Substitutions in a helical minibinder against Paenibacillus larvae phospholipase A(2)

Target: MFQLLKGAHITGERLEDLLRQLHAKEEFQLLVGELKEKVSLTADDLVVRKAYHGDMELETQIVTLYYVLLADKEEKVLIRYATTDEEILKEELHAQAVIRVDGKHQLHKFEVTDFTVSSMIVDQNYTETEVAIPQQDLHHDPSYTPGEMKDAVQTQVWWLGDGCLPGGYQHCGGNCGYGRKHGGGTPINLTDQCCVLHDSCYDDAAEGKIRKCKCDAMLIDCVNENDDGSWAAIGIRLYFALKAC

Starting binder: NKKLSKKQRERFIRRLRRKLWRKVFMYLFGYVKEEDRDELYMEIKYIEKLIIYLIKEGEEDDRQ

Computed backbone of the complex, before any changes:
């Protein structure tokens, strides 16, 4: 489960090497080019505000991350770069900028994906003149070596994932609900109430009264009509969208 | 009556892992209002539990 296990600030020659690599990346050059078109910025004006590397636990695996935060002297532009040693976890290269439009400040967000820079306005009436820099201090251990935690043994069982969806669900999940092996208590939210109806529909499907695919479609309709914003509702929508029916 | 195929389940888990990493990146390094940090942390924890649930579901199906 998500936890930063050990890490350190990057300084000295290691930092210089990392910055050199970052400045050489085509996607970074594209991002800086887009920023120069929208604000008075040069790459030479960027200074390091933070640089960090660490080992984190992410679900059931240990991942080594690398992070750099650049800003201009006036803190009107931030560039965030993060990468990992896991290829499936894509590089994150983002920027934020405060841009003056018609005497007002706007906060803009920039993202780079597959050599394409996209932008959007995050706040049209931004009240600050500077981008906010997070003040959180990450754990610093000067003995840290990247990847050193990858041999750590982790306990996987810290909740019973035995049928009901995580989050205290009483009716969502396999073998979860009234008269089932797990759950069967009071529904915890609107999504869980939809799962009560879905369980009942599956009971009818077991008697040949309805098709299970119809039950699944009705569940999707229920969570869409009663959207409580829960990740369980999102997971249900994604799961059944992929299920071949 | 169909469940996700092994390939479909693996693709879904990969998509969830990418979403998880973006959320973790925002939590650790991104701009997040103080009032929103606890919700983001709970979202991260829930996505992780959903990934673990899907892995365990796949192990159950493979035994059958």
């Amino acid at each position: 489960m998500f936890q930063l296990l050990k890490g350190a600030h990057i300084t000295g020659e290691r930092l210089e090497d990392l910055l050199r690599q970052l400045h050489a990346k085509e996607e970074f050059q594209l991002l800086v080019g887009e920023l120069k078109e929208k604000v008075s910025l040069t790459a030479d004006d960027l200074v390091v505000r933070k640089a960090y590397h660490g080992d984190m636990e992410l679900e059931t695996q240990i991942v080594t991350l690398y992070y750099v935060l650049l800003a201009d002297k006036e803190e009107k532009v931030l560039i965030r770069y993060a990468t990992t040693d896991e290829e499936i976890l894509k590089e994150e290269l983002h920027a934020q900028a405060v841009i003056r439009v018609d005497g007002k400040h706007q906060l803009h967000k920039f993202e780079v994906t597959d050599f394409t820079v996209s932008s959007m306005i995050v706040d049209q009436n931004y009240t600050e003149t500077e981008v906010a820099i997070p003040q959180q201090d990450l754990h610093h251990d000067p003995s840290y070596t990247p990847g050193e935690m990858k041999d750590a043994v982790q306990t996987q069982v810290w909740w019973l994932g035995d049928g009901c969806l995580p989050g205290g669900y009483q009716h969502c999940g396999g073998n979860c609900g009234y008269g089932r092996k797990h759950g069967g208590g009071t529904p915890i939210n609107l999504t869980d109430q939809c799962c009560v109806l879905h369980d009942s529909c599956y009971d009818d499907a077991a008697e040949g009264k309805i098709r299970k695919c119809k039950c699944d479609a009705m569940l999707i309709d229920c969570v869409n009509e009663n959207d409580d914003g829960s990740w369980a509702a999102i997971g249900i929508r994604l799961y059944f969208a992929l299920k071949a029916c | 009556n169909k469940k996700l195929s092994k390939k479909q389940r693996e693709r879904f888990i990969r998509r969830l892992r990418r979403k998880l990493w973006r959320k973790v990146f925002m939590y650790l390094f991104g701009y997040v209002k103080e009032e929103d940090r606890d919700e983001l942390y709970m979202e991260i924890k829930y996505i992780e539990k959903l990934i673990i649930y899907l892995i365990k579901e796949g192990e159950e199906d493979d035994r059958q």

The site on the target is a stretch of strands bearing Met56, Leu65, Tyr67, Ala82 and Glu92, flanked by loops containing Met1, Phe2, Glu59 and Leu89. The binder has two helices. All structures and binding outcomes here are computed, not measured. Each mutant is compared with the template, the best design up to that point.

1. Briefly: F12M+E48M and binding? Prediction: greatly impairs it. In the template, first-helix Phe12 touches target Leu242, while second-helix Glu48 hydrogen-bonds to the backbone of target Phe2 and Glu59. Methionine cannot replace those bonds, a possible cause, but the mutant yields no reliable complex to inspect.

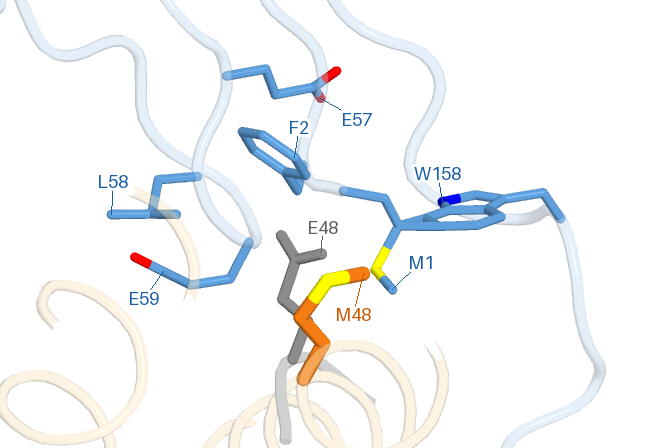
E48M overlaid on the template's pose near Met1, Phe2 and Glu59, with the old side chain gray, the new one orange and target residues blue. The close-ups each come from a single predicted structure, whose polar contacts are dashed; the text counts only contacts that most of the models share.

2. Is complex formation favoured or disfavoured by F29R+K49P? Prediction: strongly disfavoured. Binder Phe29 lies against target Leu65, Tyr67 and Leu138, and Lys49 against Met1, Trp159 and Pro166. The mutant's placement is uncertain; a charge on a greasy patch and a proline within a helix could each be responsible.

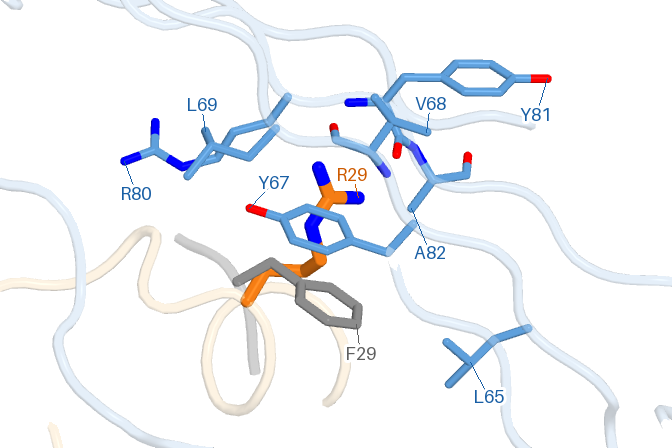
F29R overlaid on the template's pose near target Leu65, Tyr67 and Arg80.

3. Does E48I+K49F strengthen binding? Prediction: no, binding gets much weaker. Two charged second-helix residues beside target Met1 become hydrophobic, and no convincing pose emerges. Isoleucine, like methionine, cannot make Glu48's hydrogen bonds.

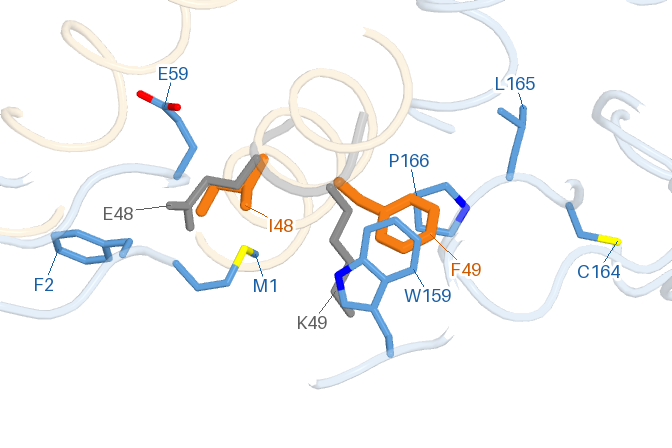
E48I+K49F overlaid on the template's pose near target Met1, Glu59 and Trp159.

4. Would R17Y+I47V bind better or worse than the template? Prediction: far worse, with no dependable pose. Tyrosine gives up binder Arg17's salt bridge to target Glu59. Ile47 has no stable target contact, though shortening it might disturb the binder's own packing.

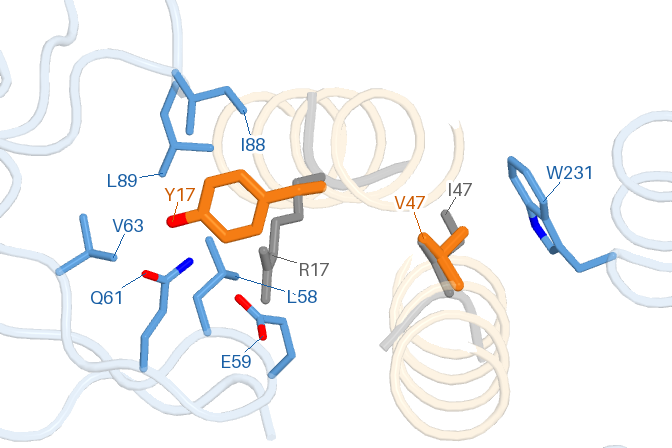
R17Y+I47V overlaid on the template's pose near target Glu59, Ile88 and Trp231.

5. Briefly: W21F+Y46D and binding? Prediction: improves it. First-helix Trp21 rests on target Met56, Ala82, Thr84, Leu89 and Glu92 and hydrogen-bonds to the Lys90 backbone. Phenylalanine loses that bond and Ala82 but reaches Leu65, while Asp46 gives up the tyrosine's contact with target Trp231. The binder shifts, and its Arg17 trades Glu59 for target Thr60. The smaller ring may seat better, though the two effects cannot be separated. This mutant becomes the template.

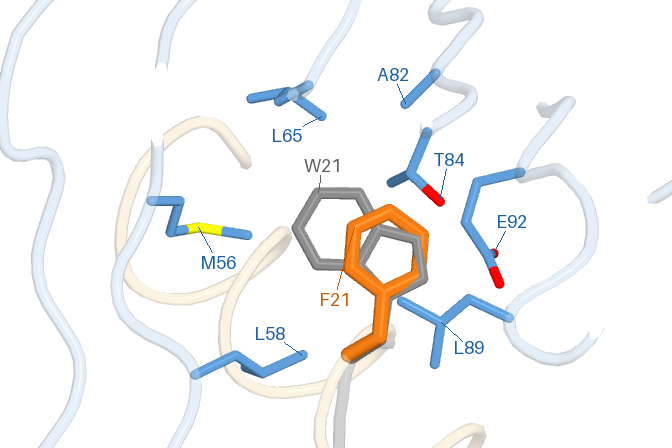
W21F near target Met56, Leu65 and Leu89, with the old binder overlaid on the new pose.

6. Is complex formation favoured or disfavoured by L28R+Y31M? Prediction: heavily disfavoured. Binder Leu28 nestles against target Phe2 and Met56, whereas loop residue Tyr31 only grazes Arg80 and Gln96. The mutant cannot be placed reliably; putting a charge between hydrophobic side chains is the likelier problem.

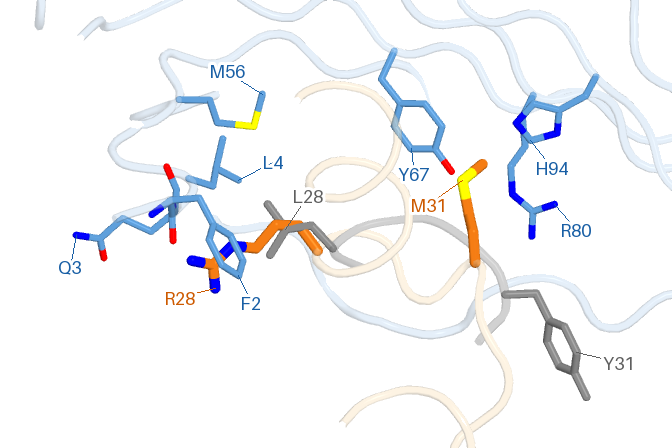
L28R+Y31M overlaid on the template's pose near target Phe2, Met56 and Arg80.

7. Does R22M+E48F strengthen binding? Prediction: no, it weakens greatly, and no trustworthy pose remains. The substitutions remove binder Arg22's salt bridge to target Glu92 and Glu48's hydrogen bond to the Met1 backbone. Relieving Glu48's proximity to the like-charged target Glu59 apparently does not compensate.

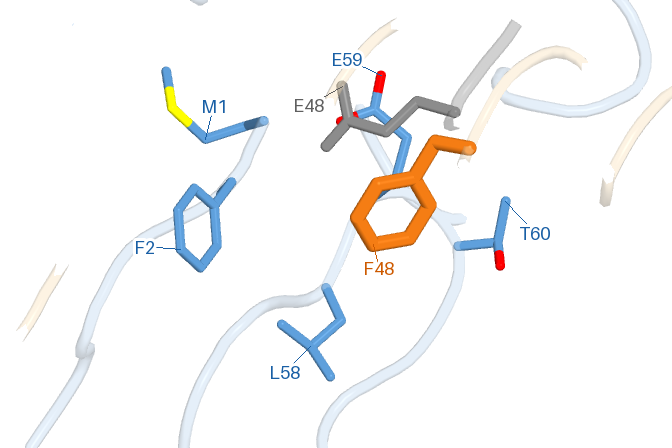
E48F near target Met1, Phe2 and Glu59.

8. Would R18K+K45I bind better or worse than the template? Prediction: better. Binder Arg18 bonds to the target's Leu89 backbone and Glu92, which lysine merely brushes. On the second helix, Ile45 settles against target Met1, where Lys45 made only glancing contact, and Arg17 regains its salt bridge to Glu59. These gains may outweigh the losses. Both substitutions carry forward.

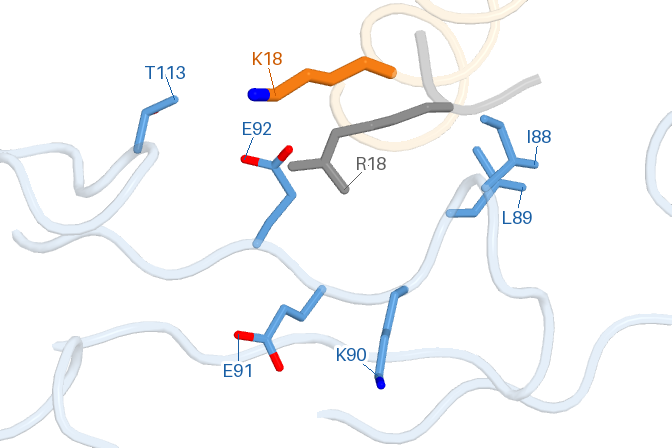
R18K near target Leu89, Lys90 and Glu92.

9. Briefly: K18Y+F25V and binding? Prediction: improves it. Binder Tyr18 leans on target Lys90, as does Phe21 now, while Val25 keeps the phenylalanine's contacts with Tyr67 and Ala82. A ring plausibly suits Lys90's hydrocarbon stem better than another positive charge, and valine seems large enough for its spot. This pair joins the template.

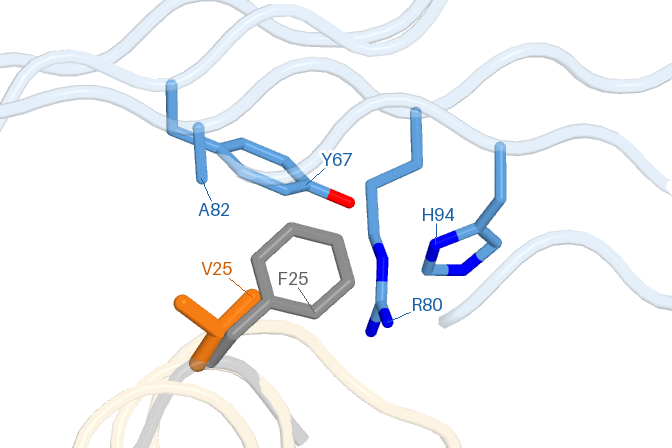
F25V near target Tyr67 and Ala82.

10. Is complex formation favoured or disfavoured by R17G+R22T? Prediction: strongly disfavoured. Binder Arg17 pairs with target Glu59 and lies along Ile88 and Leu89; Arg22 pairs with Glu92 and Glu111. The short replacements hardly reach the target, and the binder moves. Lost salt bridges, lost packing and glycine's poor helix propensity may all contribute.

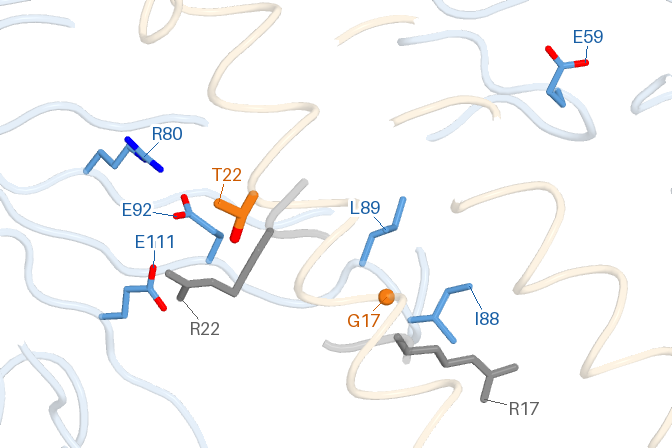
R17G+R22T near target Glu59, Ile88, Glu92 and Glu111.

11. Does V24S+G30Y strengthen binding? Prediction: no, binding gets weaker. Binder Ser24 still touches target Phe2 and Met56, but offers them a polar group in place of valine's hydrocarbon. Tyr30, replacing a barely engaged loop glycine, adds packing with target Arg80 and a backbone hydrogen bond to Gln136. Yet binder Arg17, Phe21 and Tyr41 each lose a contact, perhaps offsetting those additions.

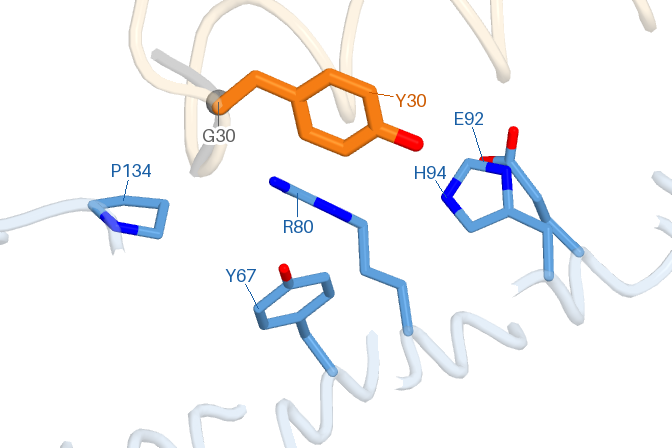
G30Y near target Tyr67, Arg80 and Pro134.

12. Would F21H+R22H bind better or worse than the template? Prediction: much worse. Binder Phe21 sits among target Leu65, Ala82, Thr83, Thr84, Lys90 and Glu92; in the shifted complex, His21 touches only Leu89. His22 hydrogen-bonds to Glu92 but lacks arginine's salt bridges. A polar ring probably suits Phe21's pocket poorly.

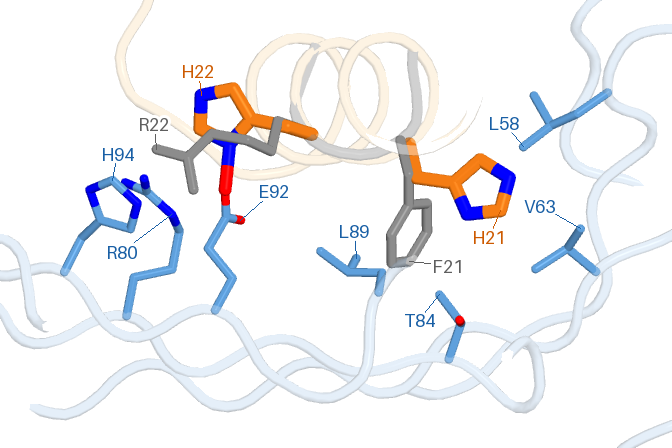
F21H+R22H near target Thr84, Leu89 and Glu92, with the old binder overlaid on the new pose.

13. Briefly: R17K+K56L and binding? Prediction: impairs it. Lys17 keeps the charge and the contact with target Ile88, but loses Leu89 and the Glu59 salt bridge. On the second helix, Lys56 hydrogen-bonds to the backbone of target Ala241 and Ala244 and touches Leu242; leucine makes no lasting contact. Either loss could matter.

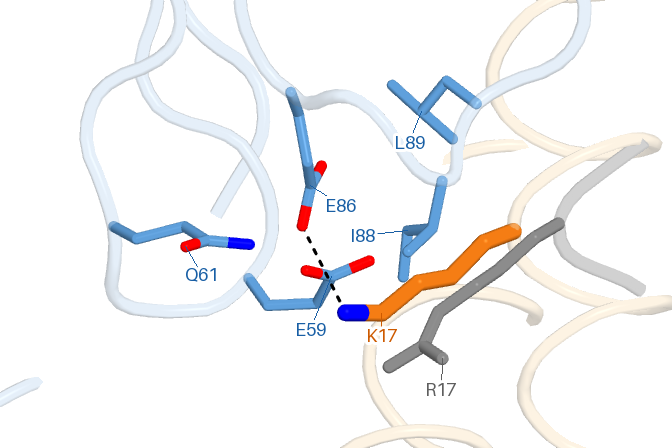
R17K near target Glu59, Ile88 and Leu89.

14. Is complex formation favoured or disfavoured by R22L+Y41R? Prediction: neither; formation is about the same. Binder Leu22 still touches target Glu92 without either salt bridge, and Arg41 reproduces tyrosine's packing and hydrogen bond to the Phe2 backbone. Arg22's charge may therefore be dispensable, unless Arg41 compensates. The template stays unchanged.

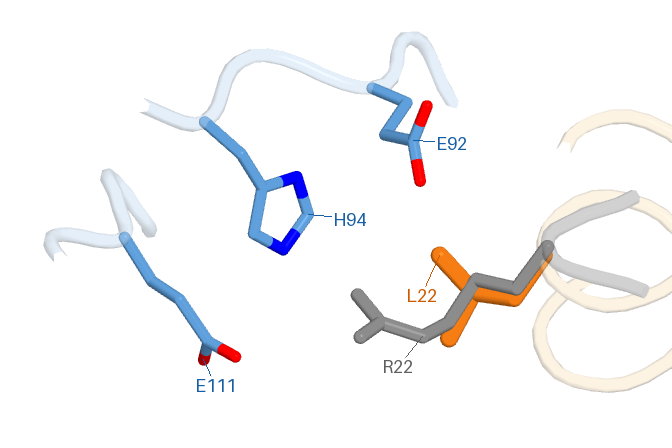
R22L near target Glu92 and Glu111.

15. Does F21N+E48Q strengthen binding? Prediction: no, it is weaker. Binder Asn21, like histidine before it, leaves the phenylalanine's contacts and touches only target Leu89. Gln48 keeps the hydrogen bond to the Glu59 backbone but loses Met1 and Phe2. New contacts from binder Tyr31 to target Tyr67 and Arg80 seem insufficient compensation.

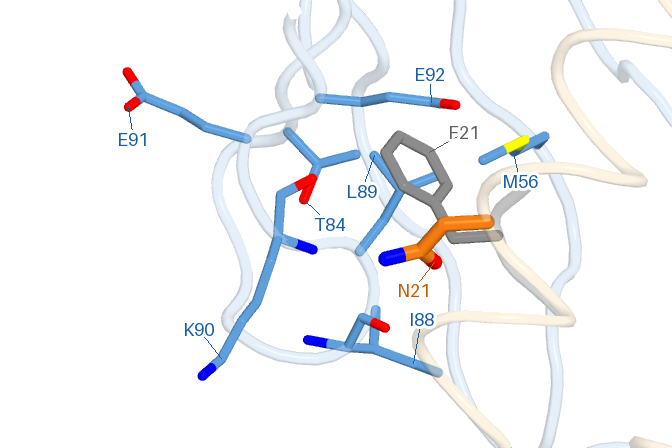
F21N near target Thr84, Leu89 and Glu92.

16. Would V25F+E48K bind better or worse than the template? Prediction: far worse, with no credible pose. Phenylalanine replaces the valine facing target Tyr67 and Ala82, but earlier templates accommodated it. Suspicion thus falls more on Lys48, which cannot accept backbone hydrogen bonds as glutamate can.

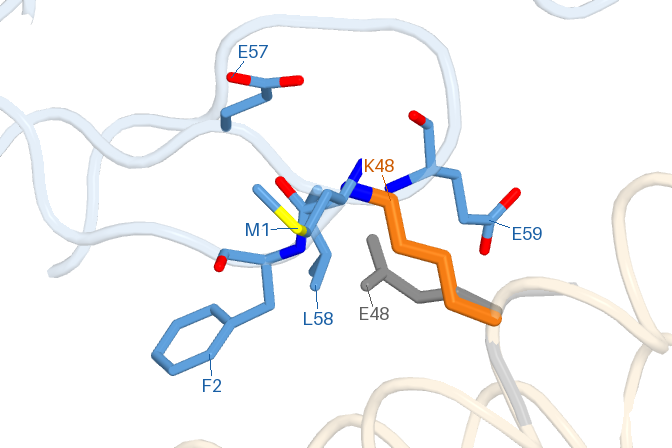
E48K overlaid on the template's pose near target Met1, Phe2 and Glu59.

17. Briefly: F21W+V25F and binding? Prediction: greatly impairs it. Both starting residues return. Binder Trp21 keeps target Thr84 but leaves Leu65 and Ala82 for Met56, Leu58, Val63, Ile88 and Leu89; Phe25 loses Tyr67. Farther away, binder Ile55 and Lys56 release target Leu242. Two bulky rings a helical turn apart may keep the binder from seating well.

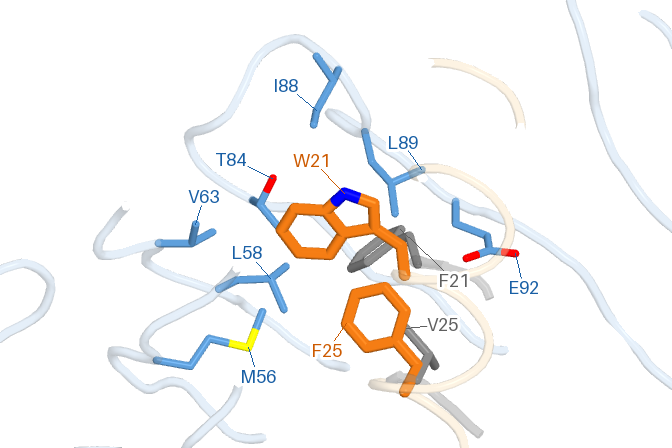
F21W+V25F near target Met56, Leu58, Thr84 and Leu89.

The best design is mutant 9, carrying R18Y+W21F+F25V+K45I+Y46D. It is predicted to bind far better than the starting binder, with a confidently modelled interface.

Final binder: NKKLSKKQRERFIRRLRYKLFRKVVMYLFGYVKEEDRDELYMEIIDIEKLIIYLIKEGEEDDRQ

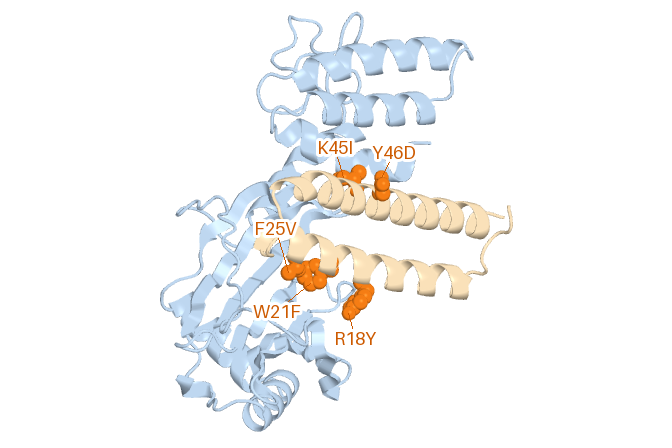
The final complex, with the target pale blue, the binder pale orange and side chains that differ from the start as orange spheres.

What does this target want? Because substitutions came in pairs, each preference is an inference. The predictions favour a hydrophobic first-helix face: Phe21 against target Leu65 and Ala82, compact Val25 beside Tyr67, Val24 and Leu28 against Phe2, and Phe29 against Leu65, Tyr67 and Leu138. At the edges, they favour Tyr18 on target Lys90 and Ile45 on Met1.

The favoured polar anchors are binder Arg17, pairing with target Glu59; Glu48, bonding to the Phe2 and Glu59 backbone; and Lys56, bonding to the Ala241 and Ala244 backbone. Binder positions 22 and 41 look more tolerant. The predictions argue against replacing Glu48 or Arg17, placing polar or charged groups on the hydrophobic face, enlarging positions 21 and 25 together, and putting proline or glycine within the helices.